The target was a PAS domain-containing protein from Alphaproteobacteria.

Target sequence: MPVGTGDIDVPHAKLRALHDFWRQRAGERPLPSRLDFLPEEFAPWMGHIAIADVKHPSLEMTFGLFGAAFVYVNNMDLTGRPVAELPALVSAMILADYRGCVESRQPLYTCRQSVNRDWTHIHRIVLPCSSNGEQVDKLIVGLYTEGGKSPFSG

Starting minibinder sequence: DSFLTNLLRELQRIAELSDAQLEAARVALEFFERYIYASASPDIRRRFERLRRKYERELRRRERRRQ

Computed backbone of the complex, before any changes:
């Protein structure tokens, strides 16, 4: 069993709690399955979760869940739609982060200026899941804003 | 193919991008370099290299303006 694998610094308190929850559900496994989580267990992060389905071998990604914070940041609801439908520069950035997570099998935390919202920083965590223990086939993504007049800061 | 084509389109008017958009471009360029560049055709590699230089020139222009 790898020791210390997936131990990242998550300075945002709500996202750190989400990372800890994900780690707890993996137990001794490197990655949890998406099925290790019940929908109601995400209540502490209600509105702040997206879930992306990852197809193999194409690596095409589709949002299955797209919380209110994601709708707010992106000015669109992509529930059930490809990640690539985000505006082109945003989609390139998001796909790069998500694919990096899929390929490394490690959580990724970022804090970046919002493309769409002046004076707003976006805290994201990308948490890989695998149903077969080999390929990442789901991503749990948490999002909180910082700054601006956002209702999703915390 | 479409990833680089979309990125080329978005960076055509690079001076007009916000700082947040330019940061998104950085992430996309680093991804291409890490995962795609080595297996890309020579033509695709050359296009990427021109784009990276364009990005770097814009970064230097913005840094000079802040001084």
């Amino acid at each position: 069993m790898p020791v210390g694998t997936g131990d990242i610094d998550v300075p945002h308190a709500k996202l750190r709690a989400l990372h800890d929850f994900w780690r707890q559900r993996a137990g001794e496994r490197p990655l949890p399955s998406r099925l290790d989580f019940l929908p109601e267990e995400f209540a502490p992060w209600m509105g702040h979760i997206a879930i992306a389905d990852v197809k193999h071998p194409s690596l095409e990604m589709t949002f299955g869940l797209f919380g209110a914070a994601f709708v707010y940041v992106n000015n669109m609801d992509l529930t059930g739609r490809p990640v690539a439908e985000l505006p082109a520069l945003v989609s390139a950035m998001i796909l790069a982060d998500y694919r990096g997570c899929v390929e490394s099998r490690q959580p990724l935390y970022t804090c970046r200026q919002s493309v769409n919202r002046d004076w707003t920083h976006i805290h994201r965590i990308v948490l890989p899941c695998s149903s077969n223990g080999e390929q990442v086939d789901k991503l749990i993504v948490g999002l909180y804003t910082e700054g601006g007049k956002s209702p999703f800061s915390g | 193919d479409s990833f680089l084509t979309n990125l080329l389109r978005e960076l055509q008017r690079i001076a007009e991008l916000s700082d947040a958009q330019l940061e998104a471009a950085r992430v996309a360029l680093e991804f291409f370099e890490r995962y795609i560049y080595a297996s890309a055709s020579p033509d695709i590699r050359r296009r990427f290299e021109r784009l990276r230089r364009k990005y770097e020139r814009e970064l230097r222009r913005r840094e000079r303006r802040r001084q």

All structures and binding effects were computed rather than measured, and they may be mistaken.

The first candidate carried p.Ala20Gln and p.Ala25Leu, both in the binder's second helix. Neither alanine had assignable contacts, because the starting design, the first incumbent, could not be placed reliably on the target. Scoring the pair suggested poorer binding. The candidate had no dependable pose either, so no contact explained the loss, and both edits were dropped.

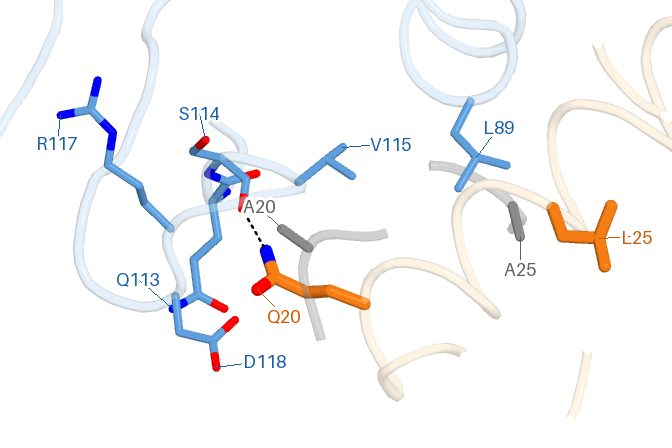
Close-up of p.Ala20Gln and p.Ala25Leu, with old side chains in gray, new ones in orange and target residues, including Leu89, Gln113 and Val115, in blue. These views use one predicted model apiece and draw its polar contacts as dashes; only those that persist from model to model count as bonds in the text.

The next candidate combined p.Leu7Glu in the first helix with p.Tyr35Gly in the second, again replacing residues with no known partners. With these edits, engagement with the target was predicted to be impaired. Placement remained uncertain. Losing large hydrophobic side chains may have cost surface or helix stability, but the edits could not be judged separately.

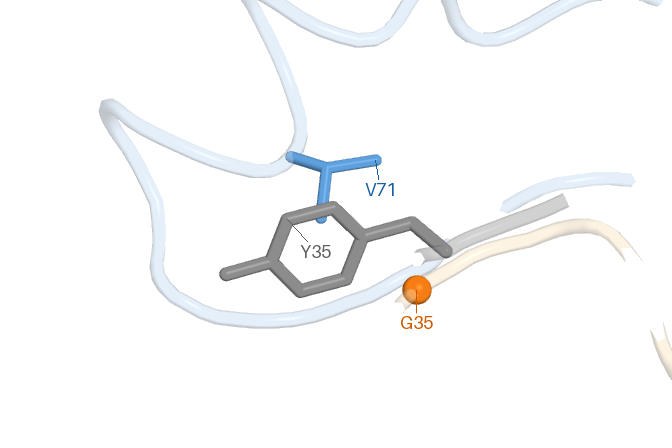
Overlay for p.Tyr35Gly, with target Val71.

The edits p.Gln21Lys and p.Ala28Ser changed second-helix residues whose contacts were likewise undefined. The result was modelled as a looser binder than the incumbent. The added charge and hydroxyl brought no settled pose from which to read a cause, and the starting design stayed.

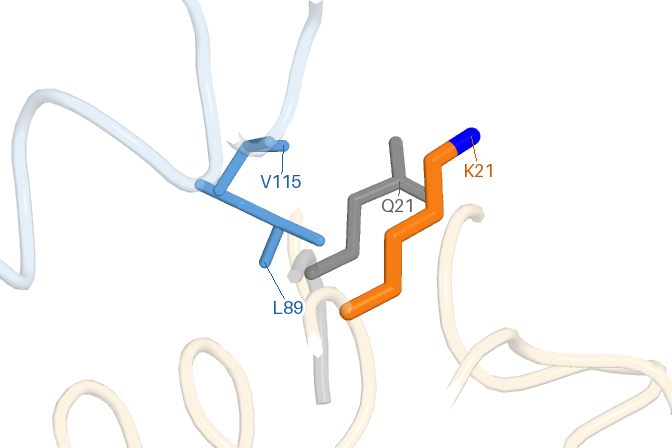
Close-up of p.Gln21Lys with target Leu89 and Val115.

The single edit p.Phe31Tyr added a hydroxyl to a second-helix ring that had no established target contact. Scoring it suggested far better binding, and it was carried forward. The binder now took a defined pose, with its Tyr31 lying against Ala92, Leu95, Ala96 and Arg99 on a target helix. Tyrosine probably suited this patch because its ring could cover the nonpolar residues while its hydroxyl tolerated the polar edge near the arginine. No hydrogen bond from that hydroxyl was identified, so the contacts did not fully explain the size of the gain.

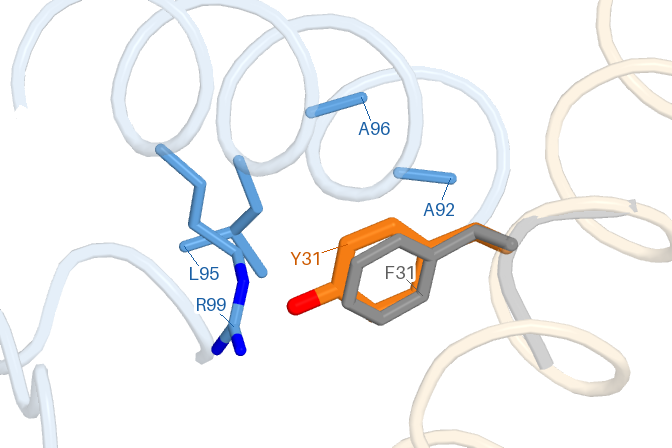
Overlay for p.Phe31Tyr, with target Ala92, Leu95, Ala96 and Arg99.

In the binder's first helix, p.Glu10Ser replaced a glutamate that rested against target Pro87, Ala88 and Leu89 and hydrogen-bonded to the backbone of Ala88 and Leu89. With serine there, engagement was expected to be severely impaired. The candidate lost its defined pose. Those target residues lay at the start of a helix, where exposed backbone amides favor a carboxylate, and the short, neutral serine probably could not cap them.

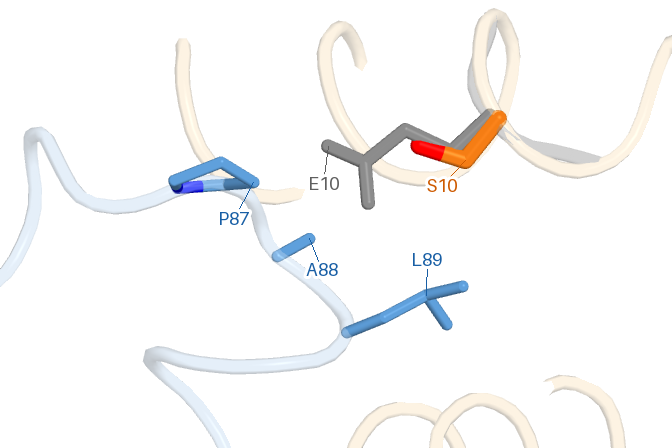
Overlay for p.Glu10Ser, with target Pro87, Ala88 and Leu89.

The edit p.Glu10Thr put a branched side chain in place of the same glutamate, which touched target Pro87 through Leu89. The predicted result was a far looser binder than the incumbent. Threonine only grazed Ala88 and Leu89, without the hydrogen bonds, and the pose shifted. Binder Phe3 and Leu7 left target Ala88, binder Ala20 and Tyr35 met target Val115 and Glu103 respectively, and binder Arg26 approached the like-charged target Arg112. Together with serine, this implied that a small hydroxyl side chain could not replace glutamate's reach and charge.

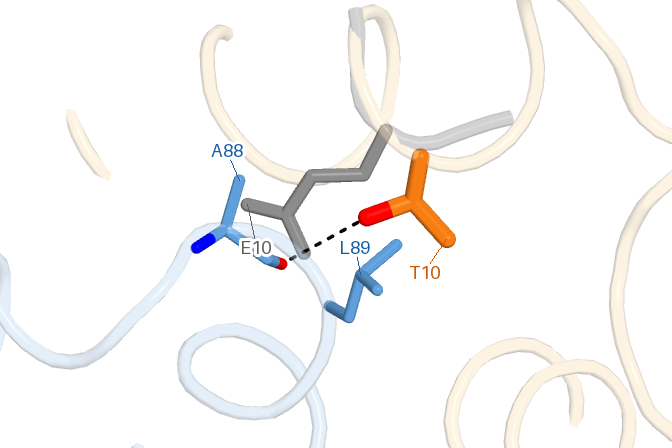
Overlay for p.Glu10Thr, with target Ala88 and Leu89.

Another candidate paired p.Phe3Ala with p.Tyr31Glu. Binder Phe3 had touched target Ala88 and Ala92 from the first helix, while Tyr31 had covered target Ala92, Leu95, Ala96 and Arg99. Scoring pointed to much poorer binding, and no reliable pose emerged. Glutamate could in principle have paired with the arginine, but stripping both rings from a largely nonpolar surface probably mattered more. Each edit's share remained unknown.

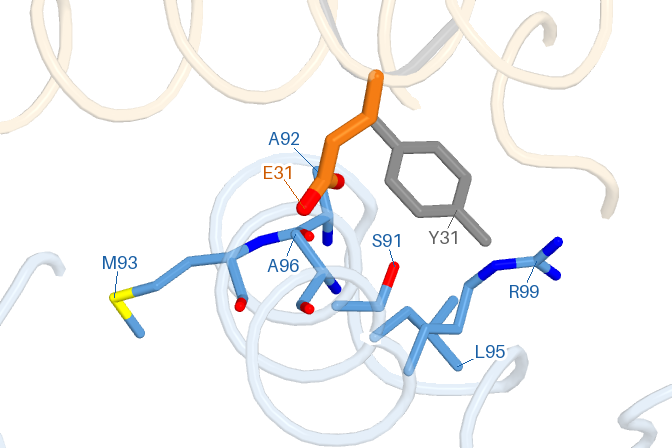
Overlay for p.Tyr31Glu, with target residues including Ala92, Leu95, Ala96 and Arg99.

The edits p.Leu11His and p.Tyr35Ala replaced a first-helix leucine that contacted target Leu89 and a second-helix tyrosine that leaned on target Arg99. A binder taking on both was predicted to engage the target far less well. It could no longer be positioned with confidence. Histidine may have been too polar beside the target leucine, or alanine too short to lie along the arginine, or both.

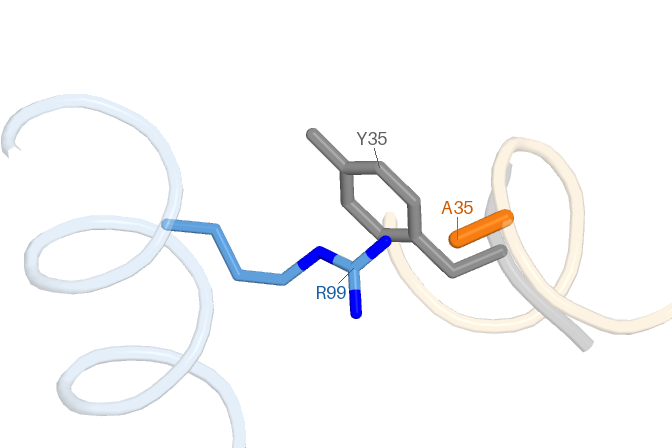
Overlay for p.Tyr35Ala, with target Arg99.

The pair p.Leu11Ala and p.Ala25Tyr moved bulk from the first helix to the second around target Leu89, which binder Leu11 had pressed against and Ala25 had only brushed. This candidate was computed to be a looser binder than the incumbent. Tyr25 reached Leu89, but Ala11 kept no consistent contact and the pose moved. Binder Phe3, Leu17 and Ala20 gained target Ala96, Leu89 and Val115 respectively, while Phe3 and Leu7 lost target Ala88 and Glu10 lost target Pro87. The new packing apparently did not repay the displacement of the first helix.

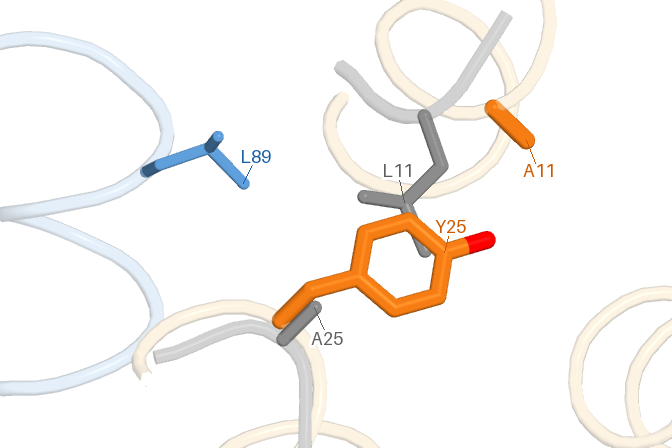
Overlay for p.Ala25Tyr and p.Leu11Ala, with target Leu89.

In the second helix, p.Gln21Tyr and p.Ala24Met enlarged a glutamine that skimmed target Leu89 and Val115 and an alanine that sat against Leu89. Scoring suggested essentially unchanged binding, and the incumbent stayed. Binder Tyr21 settled on target Val115, and Met24 touched target Leu89 and Val90. This region evidently had room for larger side chains, although the extra contact brought no clear predicted benefit.

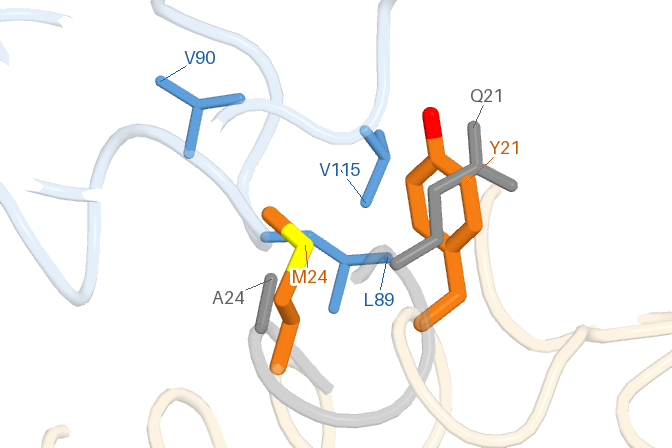
Close-up of p.Ala24Met and p.Gln21Tyr with target Leu89, Val90 and Val115.

The edits p.Leu7Phe and p.Tyr31Phe altered the binder leucine on target Ala88 and the tyrosine on target Ala92, Leu95, Ala96 and Arg99. With both in place, engagement was predicted to be greatly impaired, and the pose became uncertain. Reversing the earlier gain at position 31 could have been enough to explain this, so the candidate said little about a ring at position 7.

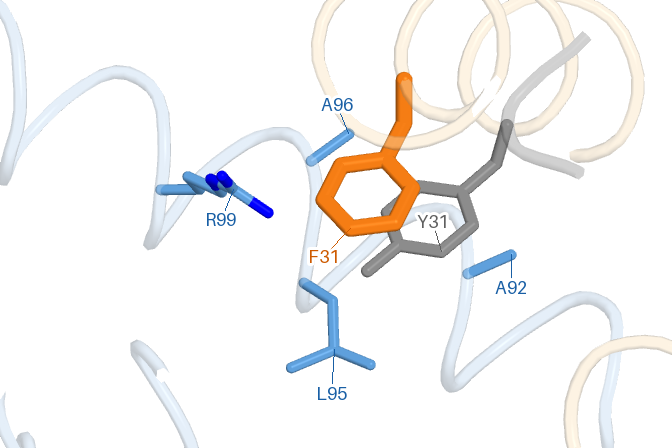
Close-up of p.Tyr31Phe with target Ala92, Leu95, Ala96 and Arg99.

The edit p.Gln21Phe was evaluated alone, at the binder glutamine that lightly touched target Leu89 and Val115. It gave a far looser predicted binder than the incumbent, with no trustworthy pose. Ring size alone was an unlikely cause, since tyrosine had been tolerated here alongside p.Ala24Met. The position may have needed a polar group, or the methionine may have compensated; the contacts did not settle the matter.

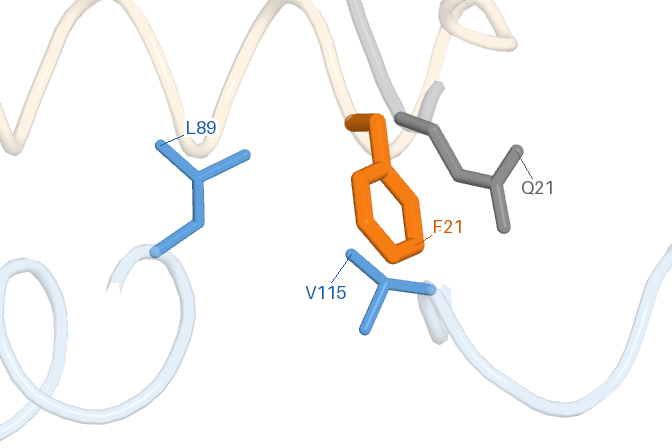
Close-up of p.Gln21Phe with target Leu89 and Val115.

The next candidate joined p.Ser2Leu, at a first-helix serine with no lasting target contact, to p.Ala24Arg, at the alanine on target Leu89. Scoring suggested better binding, and both edits joined Tyr31 in the incumbent. Binder Leu2 lay against target Ala84 and Glu85. Arg24 stretched across target Leu89, Met93 and Val115 and hydrogen-bonded to the backbone of Gln113. Arginine plausibly supplied a nonpolar stem, as methionine had, plus a hydrogen-bonding tip. The leucine also added contact, however, so neither edit could take sole credit.

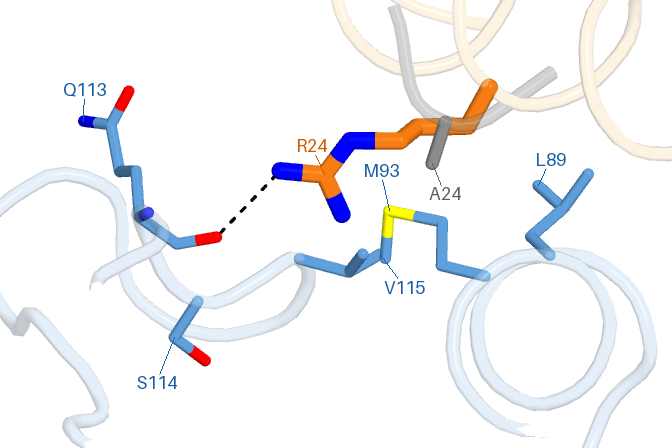
Close-up of p.Ala24Arg with target Leu89, Met93, Gln113, Ser114 and Val115.

The edits p.Ala20Leu and p.Ile36Gly changed second-helix residues that had no persistent contact with the target. Once the binder took them on, its engagement was predicted to be enhanced, and both were kept. Binder Leu20 reached Gln113 and Val115 on the target strand, while Gly36 still had no regular partner. The longer leucine may have filled a gap beside binder Arg24, although no candidate separated its effect from that of the glycine.

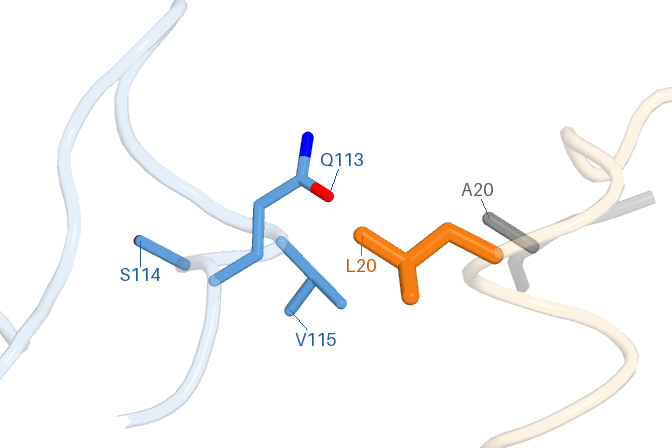
Close-up of p.Ala20Leu with target Gln113, Ser114 and Val115.

The edit p.Leu7Tyr replaced the first-helix leucine that rested on target Ala88. The resulting binder was modelled as far looser than the incumbent and had no well-defined pose. A large, rigid ring probably fitted poorly so near the backbone bonds of binder Glu10. Glutamate and phenylalanine at position 7 had also appeared in losing candidates, consistent with a need for a medium nonpolar side chain, but only tyrosine was tested alone.

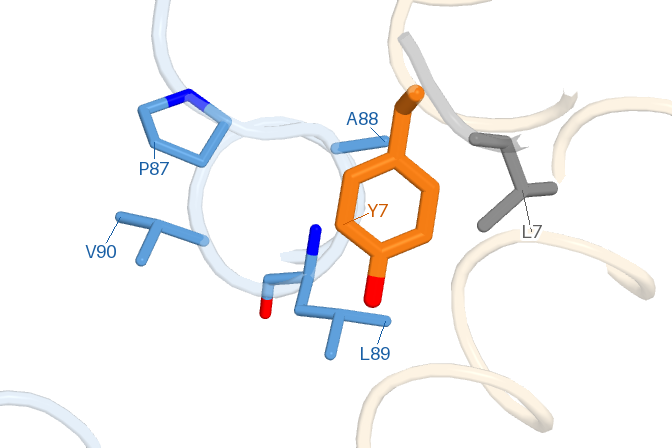
Overlay for p.Leu7Tyr, with target Pro87, Ala88, Leu89 and Val90.

The pair p.Leu2Asn and p.Asn6Tyr changed the first-helix leucine touching target Ala84 and Glu85 and the asparagine hydrogen-bonded to the backbone of Ala84. Scoring suggested much poorer binding, and the incumbent stayed. The candidate could not be placed reliably. Lost nonpolar packing at position 2, or a ring unable to reproduce the hydrogen bond at position 6, could each have been responsible.

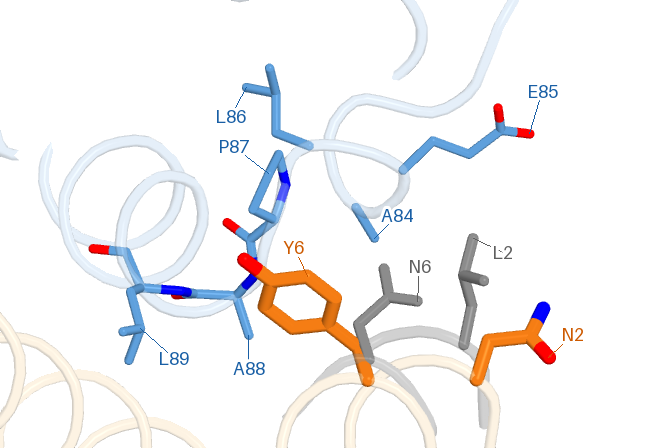
Overlay for p.Asn6Tyr and p.Leu2Asn, with target Ala84 through Leu89.

The best design overall carried p.Ser2Leu, p.Ala20Leu, p.Ala24Arg, p.Phe31Tyr and p.Ile36Gly. It had a confidently modelled interface and was predicted to bind far better than the starting design.

Final sequence: DLFLTNLLRELQRIAELSDLQLERARVALEYFERYGYASASPDIRRRFERLRRKYERELRRRERRRQ

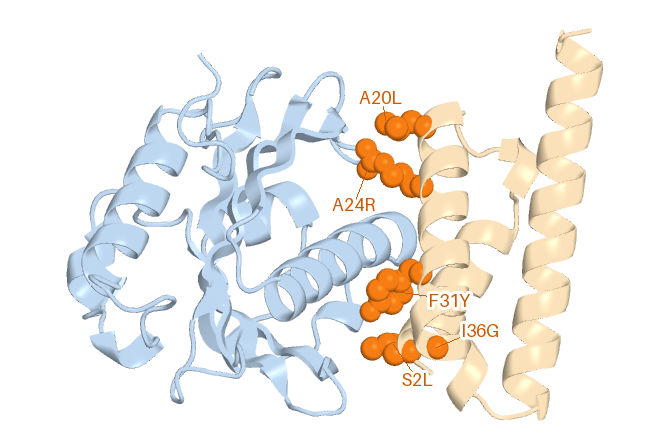
The whole final complex, with the target in pale blue, the binder in pale orange and side chains that differ from the start as orange spheres.

The predictions favored a binder that covered the target's largely nonpolar helical surface from Ala84 to Arg99, hydrogen-bonded to exposed backbone and reached the neighboring strand. Single edits gave the firmest support to binder Tyr31 over target Ala92, Leu95, Ala96 and Arg99, binder Glu10 at the backbone of target Ala88 and Leu89, and binder Leu7 against target Ala88.

Support for the other positions came from paired edits. On the binder's first helix, the predictions favored leucine at position 2 against target Ala84 and Glu85, an aromatic ring at 3 over Ala88 and Ala92, and asparagine at 6 for the Ala84 backbone. On the second helix, they favored leucine at 20 against target Gln113 and Val115, arginine at 24 spanning from Leu89 to the Gln113 backbone, and tyrosine at 35 along Arg99.

They argued against serine or threonine at binder position 10, tyrosine at 7, and phenylalanine at 21 or 31. Less directly, they argued against removing the rings at 3 and 35 or replacing binder Leu11, although that leucine was not among the final contacts. Added packing was not favored when it came with the first helix slipping from target Pro87 and Ala88.